The target was chorismate mutase from Paracoccus subflavus, possibly a single domain of it.

Target sequence: MNTLRAHIDALDEQVIGLLAQRHALIARAAQIKKQIGLPARIDDRVEEVVANAGRHAALRGLDRTLIENIWRQLVEAAIAQEDRYLNGDRP

Starting nanobody, numbered sequentially along the chain: DVQLVESGGGLVQPGGSLRLSCAASGDISRALFVGWYRQAPGKQRELVATIDDRGYTYYADSVKGRFTISRDNAKNTVYLQMNSLRPEDTAVYYCNAFLLINIDKNVSYWGQGTLVTVSS

Folding the sequences together gives this model.
Amino acid sequence: MNTLRAHIDALDEQVIGLLAQRHALIARAAQIKKQIGLPARIDDRVEEVVANAGRHAALRGLDRTLIENIWRQLVEAAIAQEDRYLNGDRP
Amino acid sequence: DVQLVESGGGLVQPGGSLRLSCAASGDISRALFVGWYRQAPGKQRELVATIDDRGYTYYADSVKGRFTISRDNAKNTVYLQMNSLRPEDTAVYYCNAFLLINIDKNVSYWGQGTLVTVSS
């Protein structure tokens, strides 16, 4: 049991590392959107990102609904991150 | 390098239509965004419409439902169909191509502009 838990913990750390990489790319996307004049939220793109995550989940035998719910939360956090940058807010 | 040449501008009455074309001399199929901007006298240049490399479009609120952006990669050309034109649409319209060289570097190419005048 403890060895199994250690393996799960290690995988969770790798997942967090990938999410950190995703977060950095969102910061770059915000820079590009500012240069172009685009808003943070583009509704068709939001739905595409969530659907893609769900499709990949289904292909790998994961619960599609669960993954889509998680990804929707990640996408909303990303939009908030981009909005703060596009509006020029500082802490 | 990419050179962009706009055409199709002119004088038109309110409620009329114009179609702007942006012909590229270089391959713009790799552009992350291609778009139209406009600048009215005494105002800042503003985004009108974009189309990305996946075909997703964005329109400024002031032109939604009246303007349509499209691209023809075979002709290396981007179009802006402008319907139901209003006097406030009067501006110089610029084509822009935004290319991402790599994750950290980008380049923009701009056309010379084409004048659209909407007047009765």

All structures and outcomes below were computed, not measured, with each design judged on its predicted interface.

## Design 1

The changes R54L, L100F and D104I were expected to hurt badly, and no reliable complex was predicted. In the starting design, the first baseline, CDR2 residue Arg54 formed a salt bridge with target Glu48 while lying near the like-charged Arg45. Leucine could provide neither the attraction nor the repulsion. The binder's Leu100 and Asp104, in CDR3, had only grazed the target. The failure could not be traced to one change.

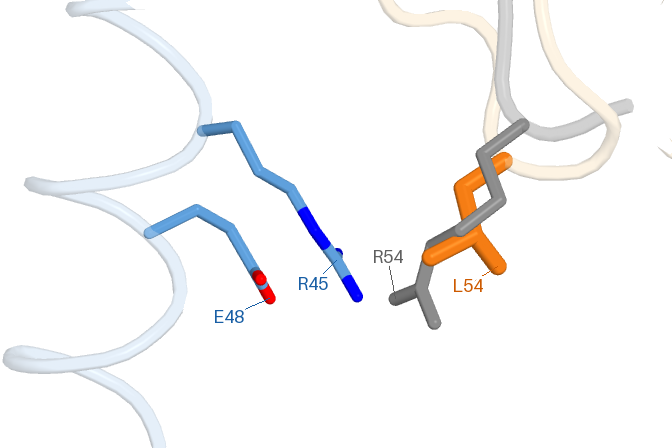
R54L beside target Arg45 and Glu48, with the old side chain in gray, the new one in orange and target residues in blue. The close-ups each come from a single predicted structure, whose polar contacts are dashed; some don't hold up in repeat predictions, and the text doesn't count them.

## Design 2

With T57R, Y58W and N106E, the nanobody underperformed heavily in silico. In the baseline, its Tyr58 rested on target loop residues Leu38 and Pro39, its Asn106 hydrogen-bonded to Arg28 and Gln35, and its Thr57 made no lasting contact. The variant had no dependable pose, so the contacts left the result unexplained.

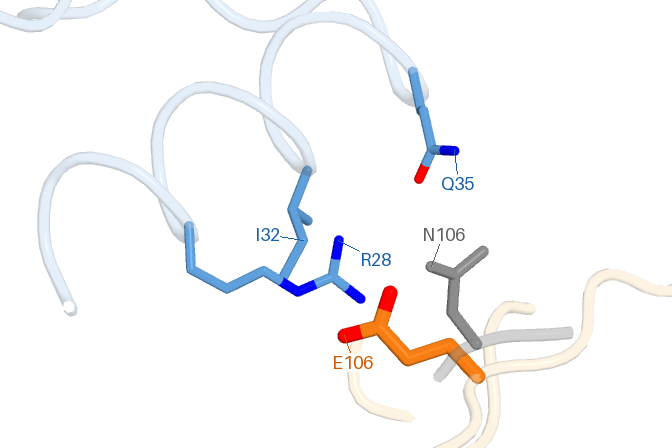
N106E overlaid on the earlier design's pose, near target Arg28, Ile32 and Gln35.

## Design 3

Combining F33Y, Y56F and K105T produced a design that outperformed the baseline in silico and replaced it. In CDR1, Tyr33 kept the contacts phenylalanine had made with target Ile36 and Leu38. In CDR2, Phe56 gave up a hydrogen bond to target Glu48 but lay against Arg45 as well as Asp44 and Glu48. Binder position 105 still only brushed target Arg28, although removing a positive charge near that arginine may have been useful.

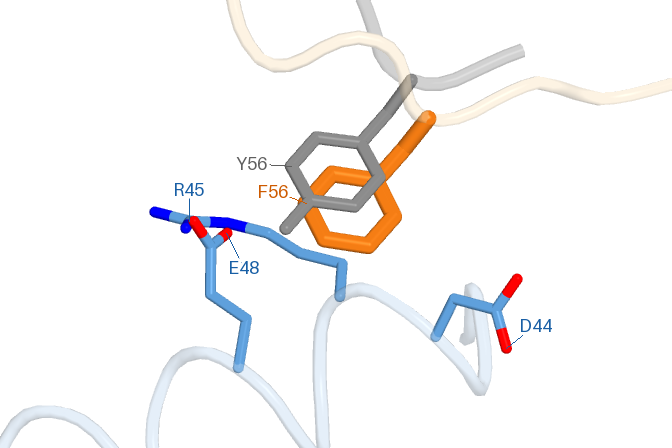
Y56F with target Asp44, Arg45 and Glu48.

## Design 4

Y33D, T50Y and F98D together were expected to hurt severely, and yielded no credible pose. The binder's Tyr33 and Phe98 had covered a nonpolar patch formed by target Ile32, Ile36 and Leu38. Burying aspartates there would strip water from charged groups without offering them partners, a likely cause of the loss. Tyrosine also added bulk where the binder's Thr50 had just reached Ile36 and Leu38.

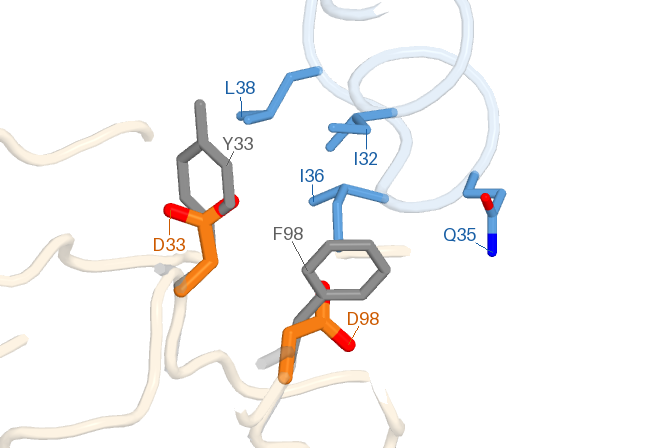
Y33D and F98D overlaid on the earlier design's pose, with target Ile32, Gln35, Ile36 and Leu38.

## Design 5

After R54G and F56A, the design performed about level with the baseline in silico and was not adopted. The binder's Gly54 lost the salt bridge to target Glu48 but also escaped the repulsion from Arg45, so the effects may have offset each other. Its Ala56 still touched target Asp44 and Arg45, though no longer Glu48. Neither large CDR2 side chain appeared essential.

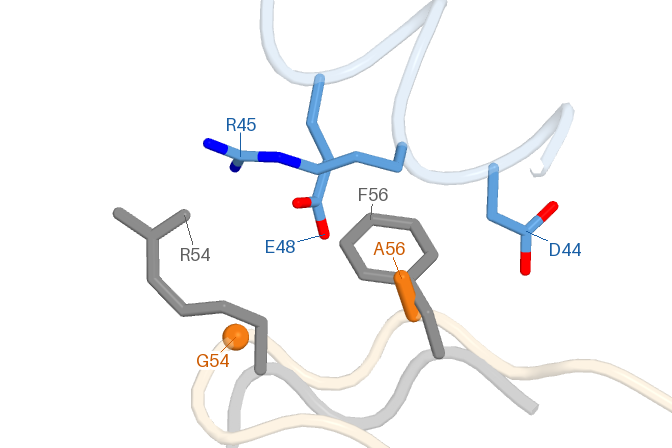
F56A and R54G beside target Asp44, Arg45 and Glu48.

## Design 6

The CDR2 changes T50V, F56A, T57L and Y58N underperformed in silico. The binder's Asn58 retained target Leu38 but lost Pro39, and this time Ala56 made no steady contact. Leu57 and Val50 lost their predecessors' faint contacts with target Ile42 and Ile36, respectively. Since F56A had been tolerated in design 5, thinner coverage of the target's nonpolar loop was a plausible explanation.

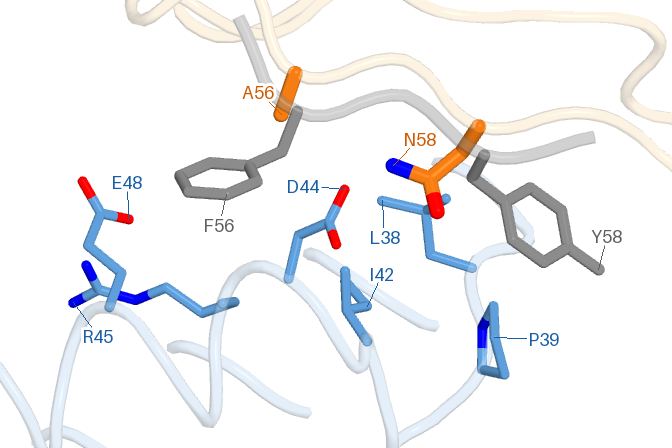
Y58N and F56A with target Leu38, Pro39, Ile42, Asp44, Arg45 and Glu48.

## Design 7

A design carrying L32W, Y58E, L100W and I103L underperformed by a wide margin in silico, with no trustworthy pose. Glutamate put a charge where the binder's Tyr58 had covered target Leu38 and Pro39. Two tryptophans replaced leucines that both touched target Ile32, possibly crowding it. The binder's Ile103, which had packed against target Leu25 and bonded through its backbone to Arg28, also changed shape.

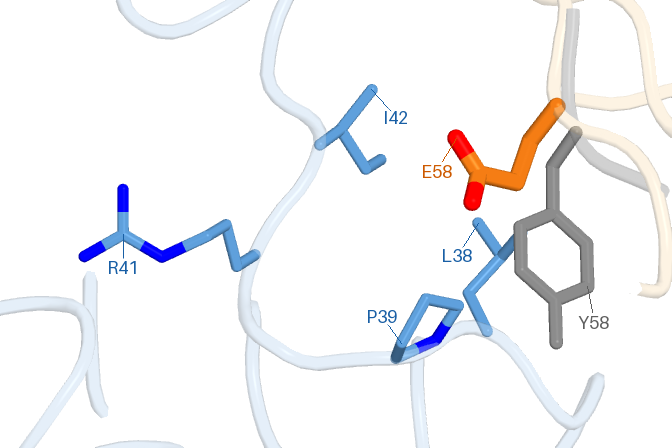
Y58E near target Leu38, Pro39, Arg41 and Ile42.

## Design 8

F56A, T57R, N106E and V107T were expected to help, and all four entered the baseline. In CDR3, Glu106 formed a salt bridge with target Arg28, where asparagine had offered a neutral hydrogen bond, and also bonded to Gln35. In CDR2, Arg57 gained a backbone hydrogen bond to target Asp44, while Ala56 stayed against Asp44 and Arg45. The binder's Thr107 made no steady contact. Near target Glu48, its Arg54 gained packing and its Asp52 came unfavorably close.

The new polar bonds probably outweighed that repulsion. T57R and N106E had both appeared in design 2, so that failure had not ruled them out.

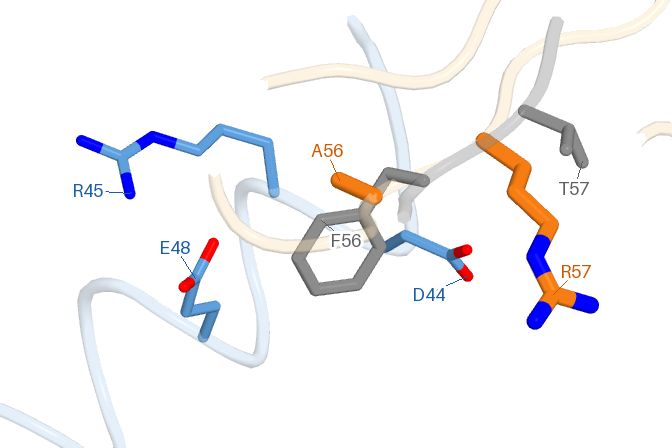
F56A and T57R with target Asp44, Arg45 and Glu48.

## Design 9

Introducing L32F, Y33F and D104P was expected to hurt greatly, and no convincing complex emerged. The binder's Leu32 had touched target Ile32, and its Tyr33 had spanned Ile32, Ile36 and Leu38. Phenylalanine at position 33 had been compatible with the starting pose. Proline, which restricts the backbone, might have distorted CDR3 beside the contact made by Ile103, but its effect was not isolated.

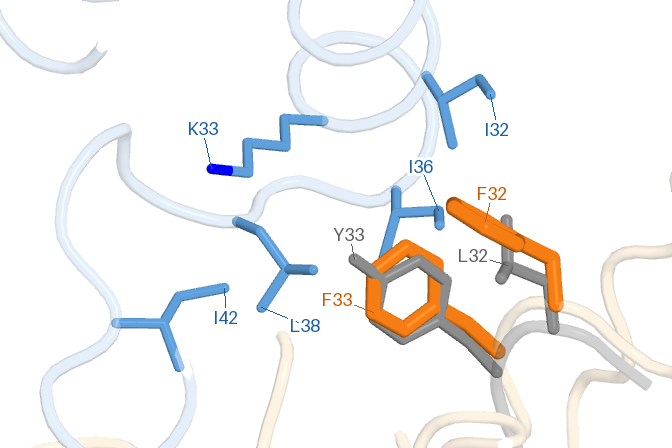
Y33F and L32F near target Ile32, Lys33, Ile36, Leu38 and Ile42.

## Design 10

The set R54Q, Y58F, F98V and I103P strongly underperformed in silico. The binder's Phe58 preserved packing on target Leu38 and Pro39, while Gln54 only skimmed Arg45 and Glu48. Larger losses lay in CDR3. Val98 reached only target Ile36, whereas phenylalanine had also covered Ile32 and Gln35. Pro103 lost both the packing on target Leu25 and the backbone bond to Arg28.

The binder's Leu47 and Leu100 also lost contact with target Gly37 and Ile32, respectively. New backbone bonds, from its Ala56 to Glu48 and its Asp104 to Arg28, apparently could not compensate.

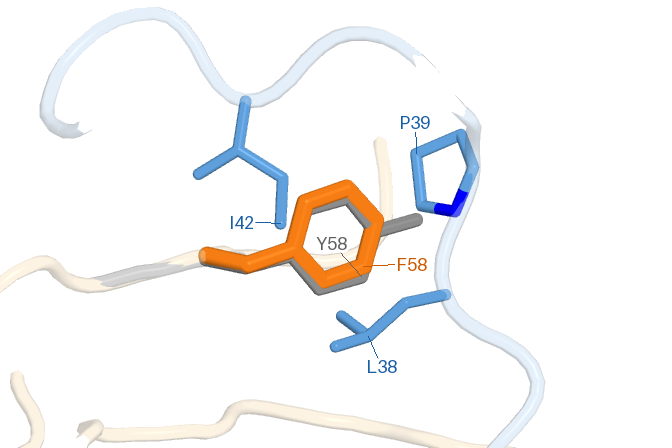
Y58F against target Leu38, Pro39 and Ile42.

## Design 11

With V34L and Y58W, the design outperformed the baseline in silico, and both changes were kept. The binder's Trp58 covered target Leu38 and Pro39 as tyrosine had, and its larger ring also reached Ile42. Framework residue Leu47 gained a contact with target Ile36. Broader nonpolar packing was the likely benefit, although Leu34, which had no steady target contact, could have acted indirectly. All three changes from design 2 now sat in the baseline, showing how much their effect depended on the surrounding sequence.

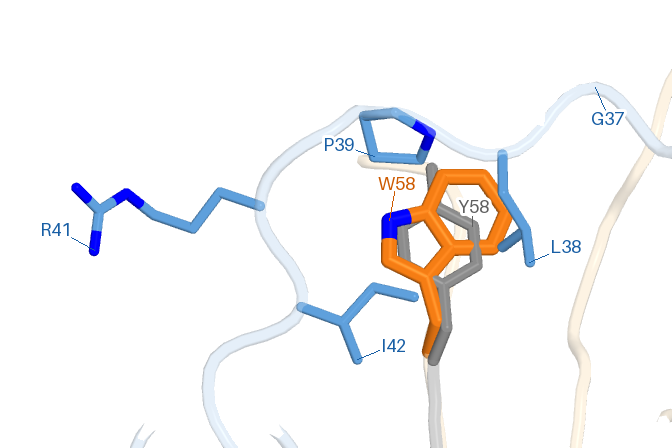
Y58W with target Gly37, Leu38, Pro39, Arg41 and Ile42.

## Design 12

Y33A, R57F, L100V and E106Q were expected to hurt substantially, leaving no reliable pose. Alanine removed the binder ring that had covered target Ile32, Ile36 and Leu38, and valine shortened another side chain touching Ile32. Gln106 lacked the charge for a salt bridge with target Arg28, and Phe57 replaced the arginine next to Asp44. Packing and charge pairing probably suffered together.

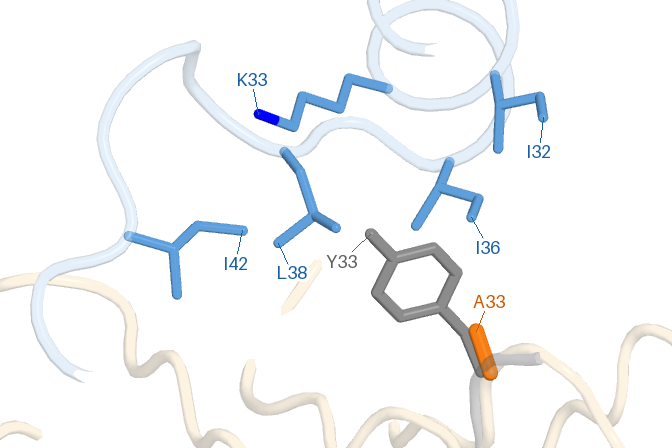
Y33A overlaid on the earlier design's pose, near target Ile32, Lys33, Ile36, Leu38 and Ile42.

## Design 13

The combination of Y33R, R54I, W58Y and D104E fell far short of the baseline in silico, and its pose was uncertain. Arginine at binder position 33 brought a charge to the nonpolar patch near the target's own Lys33, probably a poor match. Ile54 could not keep the salt bridge to target Glu48, and Tyr58 restored the smaller ring that had not packed against Ile42. The binder's Asp104 had been only a marginal contact.

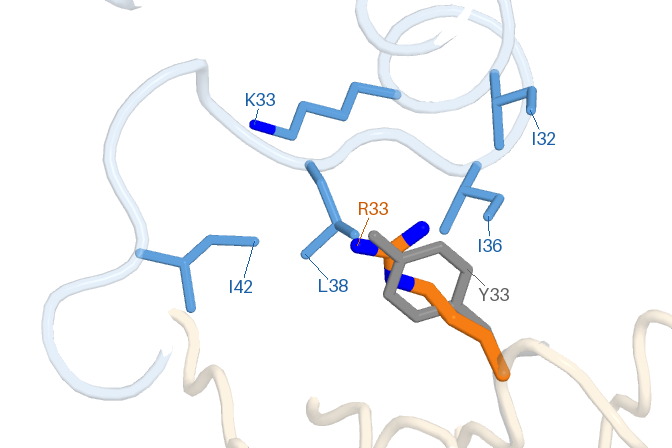
Y33R overlaid on the earlier design's pose, with target Ile32, Lys33, Ile36, Leu38 and Ile42.

## Design 14

Changing the binder by Y33V, F98N, L100Y and I103L was expected to hurt considerably, and no dependable pose was found. As in design 4, both aromatic rings over target Ile32 and Ile36 were removed. The replacements were uncharged this time, suggesting that lost size and shape mattered too. The binder's packing residues at positions 100 and 103, against target Ile32 and Leu25, changed as well, so the cause remained uncertain.

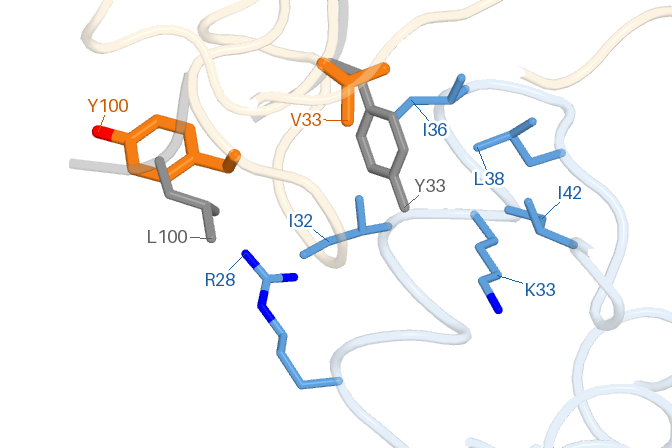
Y33V and L100Y overlaid on the earlier design's pose, near target Arg28, Ile32, Lys33, Ile36, Leu38 and Ile42.

## Design 15

R30D, L32Y, D52S and R54T gave a design that outperformed the baseline in silico and took its place. The binder's Thr54 hydrogen-bonded to target Glu48, keeping a polar link without arginine's repulsion from Arg45. That seemed a good fit for a surface carrying both charges. Its Tyr32 packed on target Ile32 as leucine had, so an aromatic ring was acceptable there despite designs 7 and 9. Binder positions 30 and 52 made no steady contact before or after, and no single change could be credited.

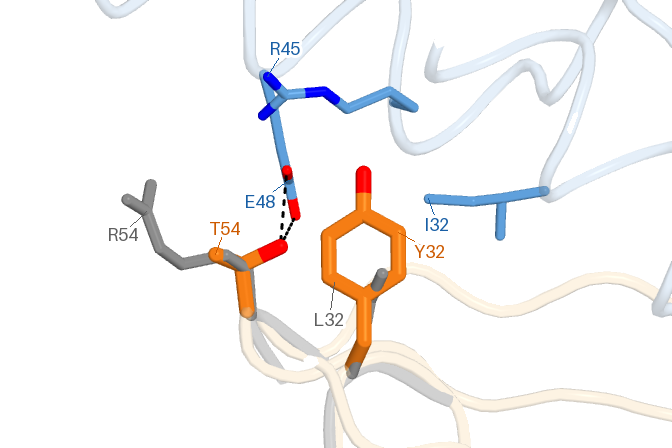
R54T and L32Y with target Ile32, Arg45 and Glu48.

## Design 16

The CDR3 pair L100Y and D104E underperformed in silico. The binder's Tyr100 kept the contact with target Ile32 and added one with Arg28, but Glu104 lost aspartate's faint contact with Arg28. The unchanged Ile103 also lost its packing on target Leu25. The changes may have shifted the loop, giving up a useful nonpolar contact for a less valuable one.

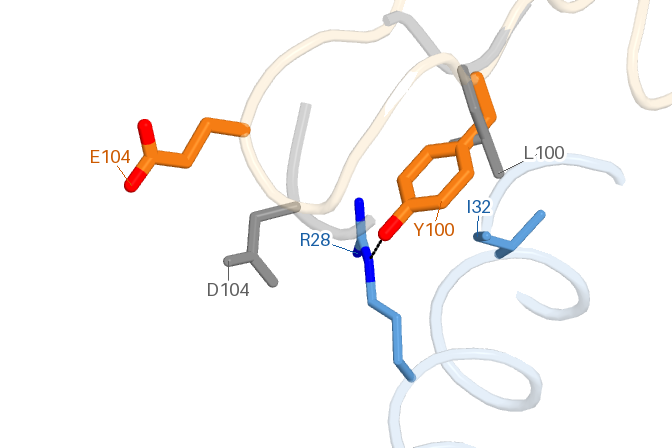
L100Y and D104E beside target Arg28 and Ile32.

## Design 17

With Y33W, W58V and E106H, the design markedly underperformed in silico. The binder's Trp33 kept target Ile36 and Leu38 but traded Ile32 for Ile42. Val58 touched the same loop residues as tryptophan, though with a much smaller side chain. His106 hydrogen-bonded to target Arg28 and Gln35 without forming the salt bridge. Framework Leu47 lost its packing on target Ile36, Gly37 and Leu38, suggesting that the nanobody sat less snugly.

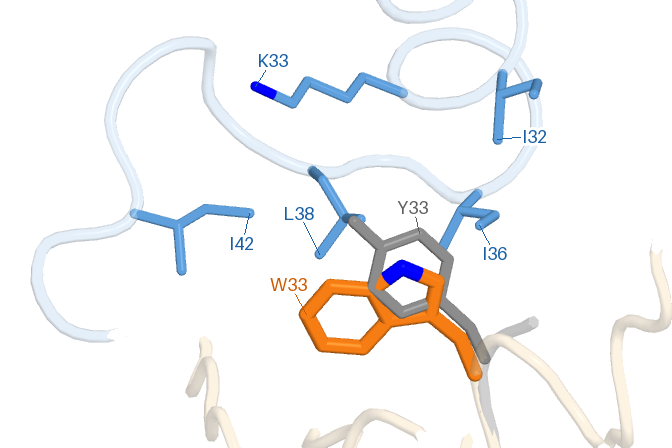
Y33W near target Ile32, Lys33, Ile36, Leu38 and Ile42.

## The final design

Design 15 was the best overall, carrying forward the changes from designs 3, 8 and 11. It far outperformed the starting nanobody in silico, and its interface was predicted with confidence.

Final sequence: DVQLVESGGGLVQPGGSLRLSCAASGDISDAYYLGWYRQAPGKQRELVATISDTGARWYADSVKGRFTISRDNAKNTVYLQMNSLRPEDTAVYYCNAFLLINIDTETSYWGQGTLVTVSS

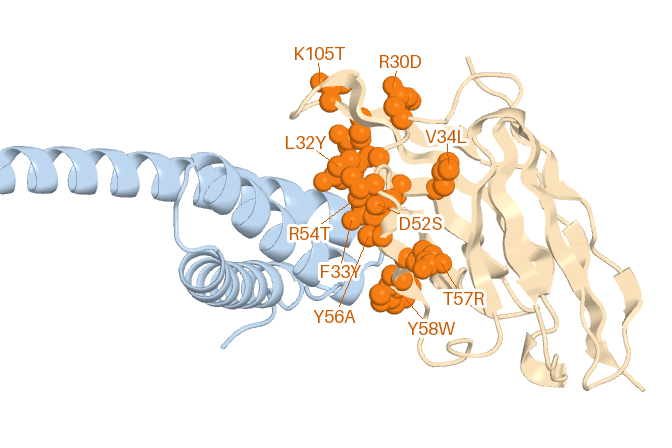
The final complex, with the target in pale blue, the binder in pale orange and side chains that differ from the start as orange spheres.

## What the predictions favored

The predictions favored broad coverage of the target's nonpolar patch. Binder Tyr33 and Phe98 supplied aromatic rings over Ile32 and Ile36, with Tyr32 and Leu100 also against Ile32. A large ring at binder position 58, tryptophan in the best design, covered loop residues Leu38, Pro39 and Ile42. The framework contributed too, with Leu47 against target residues 36 to 38 and Tyr37 bonded to the backbone of Ile36. In CDR3, Ile103 packed on target Leu25 and made a backbone bond to Arg28.

Around this patch, the favored side chains matched the target's polar groups. The binder's acidic Glu106 faced Arg28 and Gln35, and its basic Arg57 ultimately formed a salt bridge with Asp44. Its neutral Thr54 bonded to Glu48 without repelling Arg45, and alanine sufficed at position 56.

The predictions disfavored designs that placed small or charged side chains at binder positions 33, 58 or 98, put proline at 103 or 104, or lost the packing of Leu47 or Ile103. Because changes were always tested in groups, these preferences were inferences from combinations, and actual binding remained untested.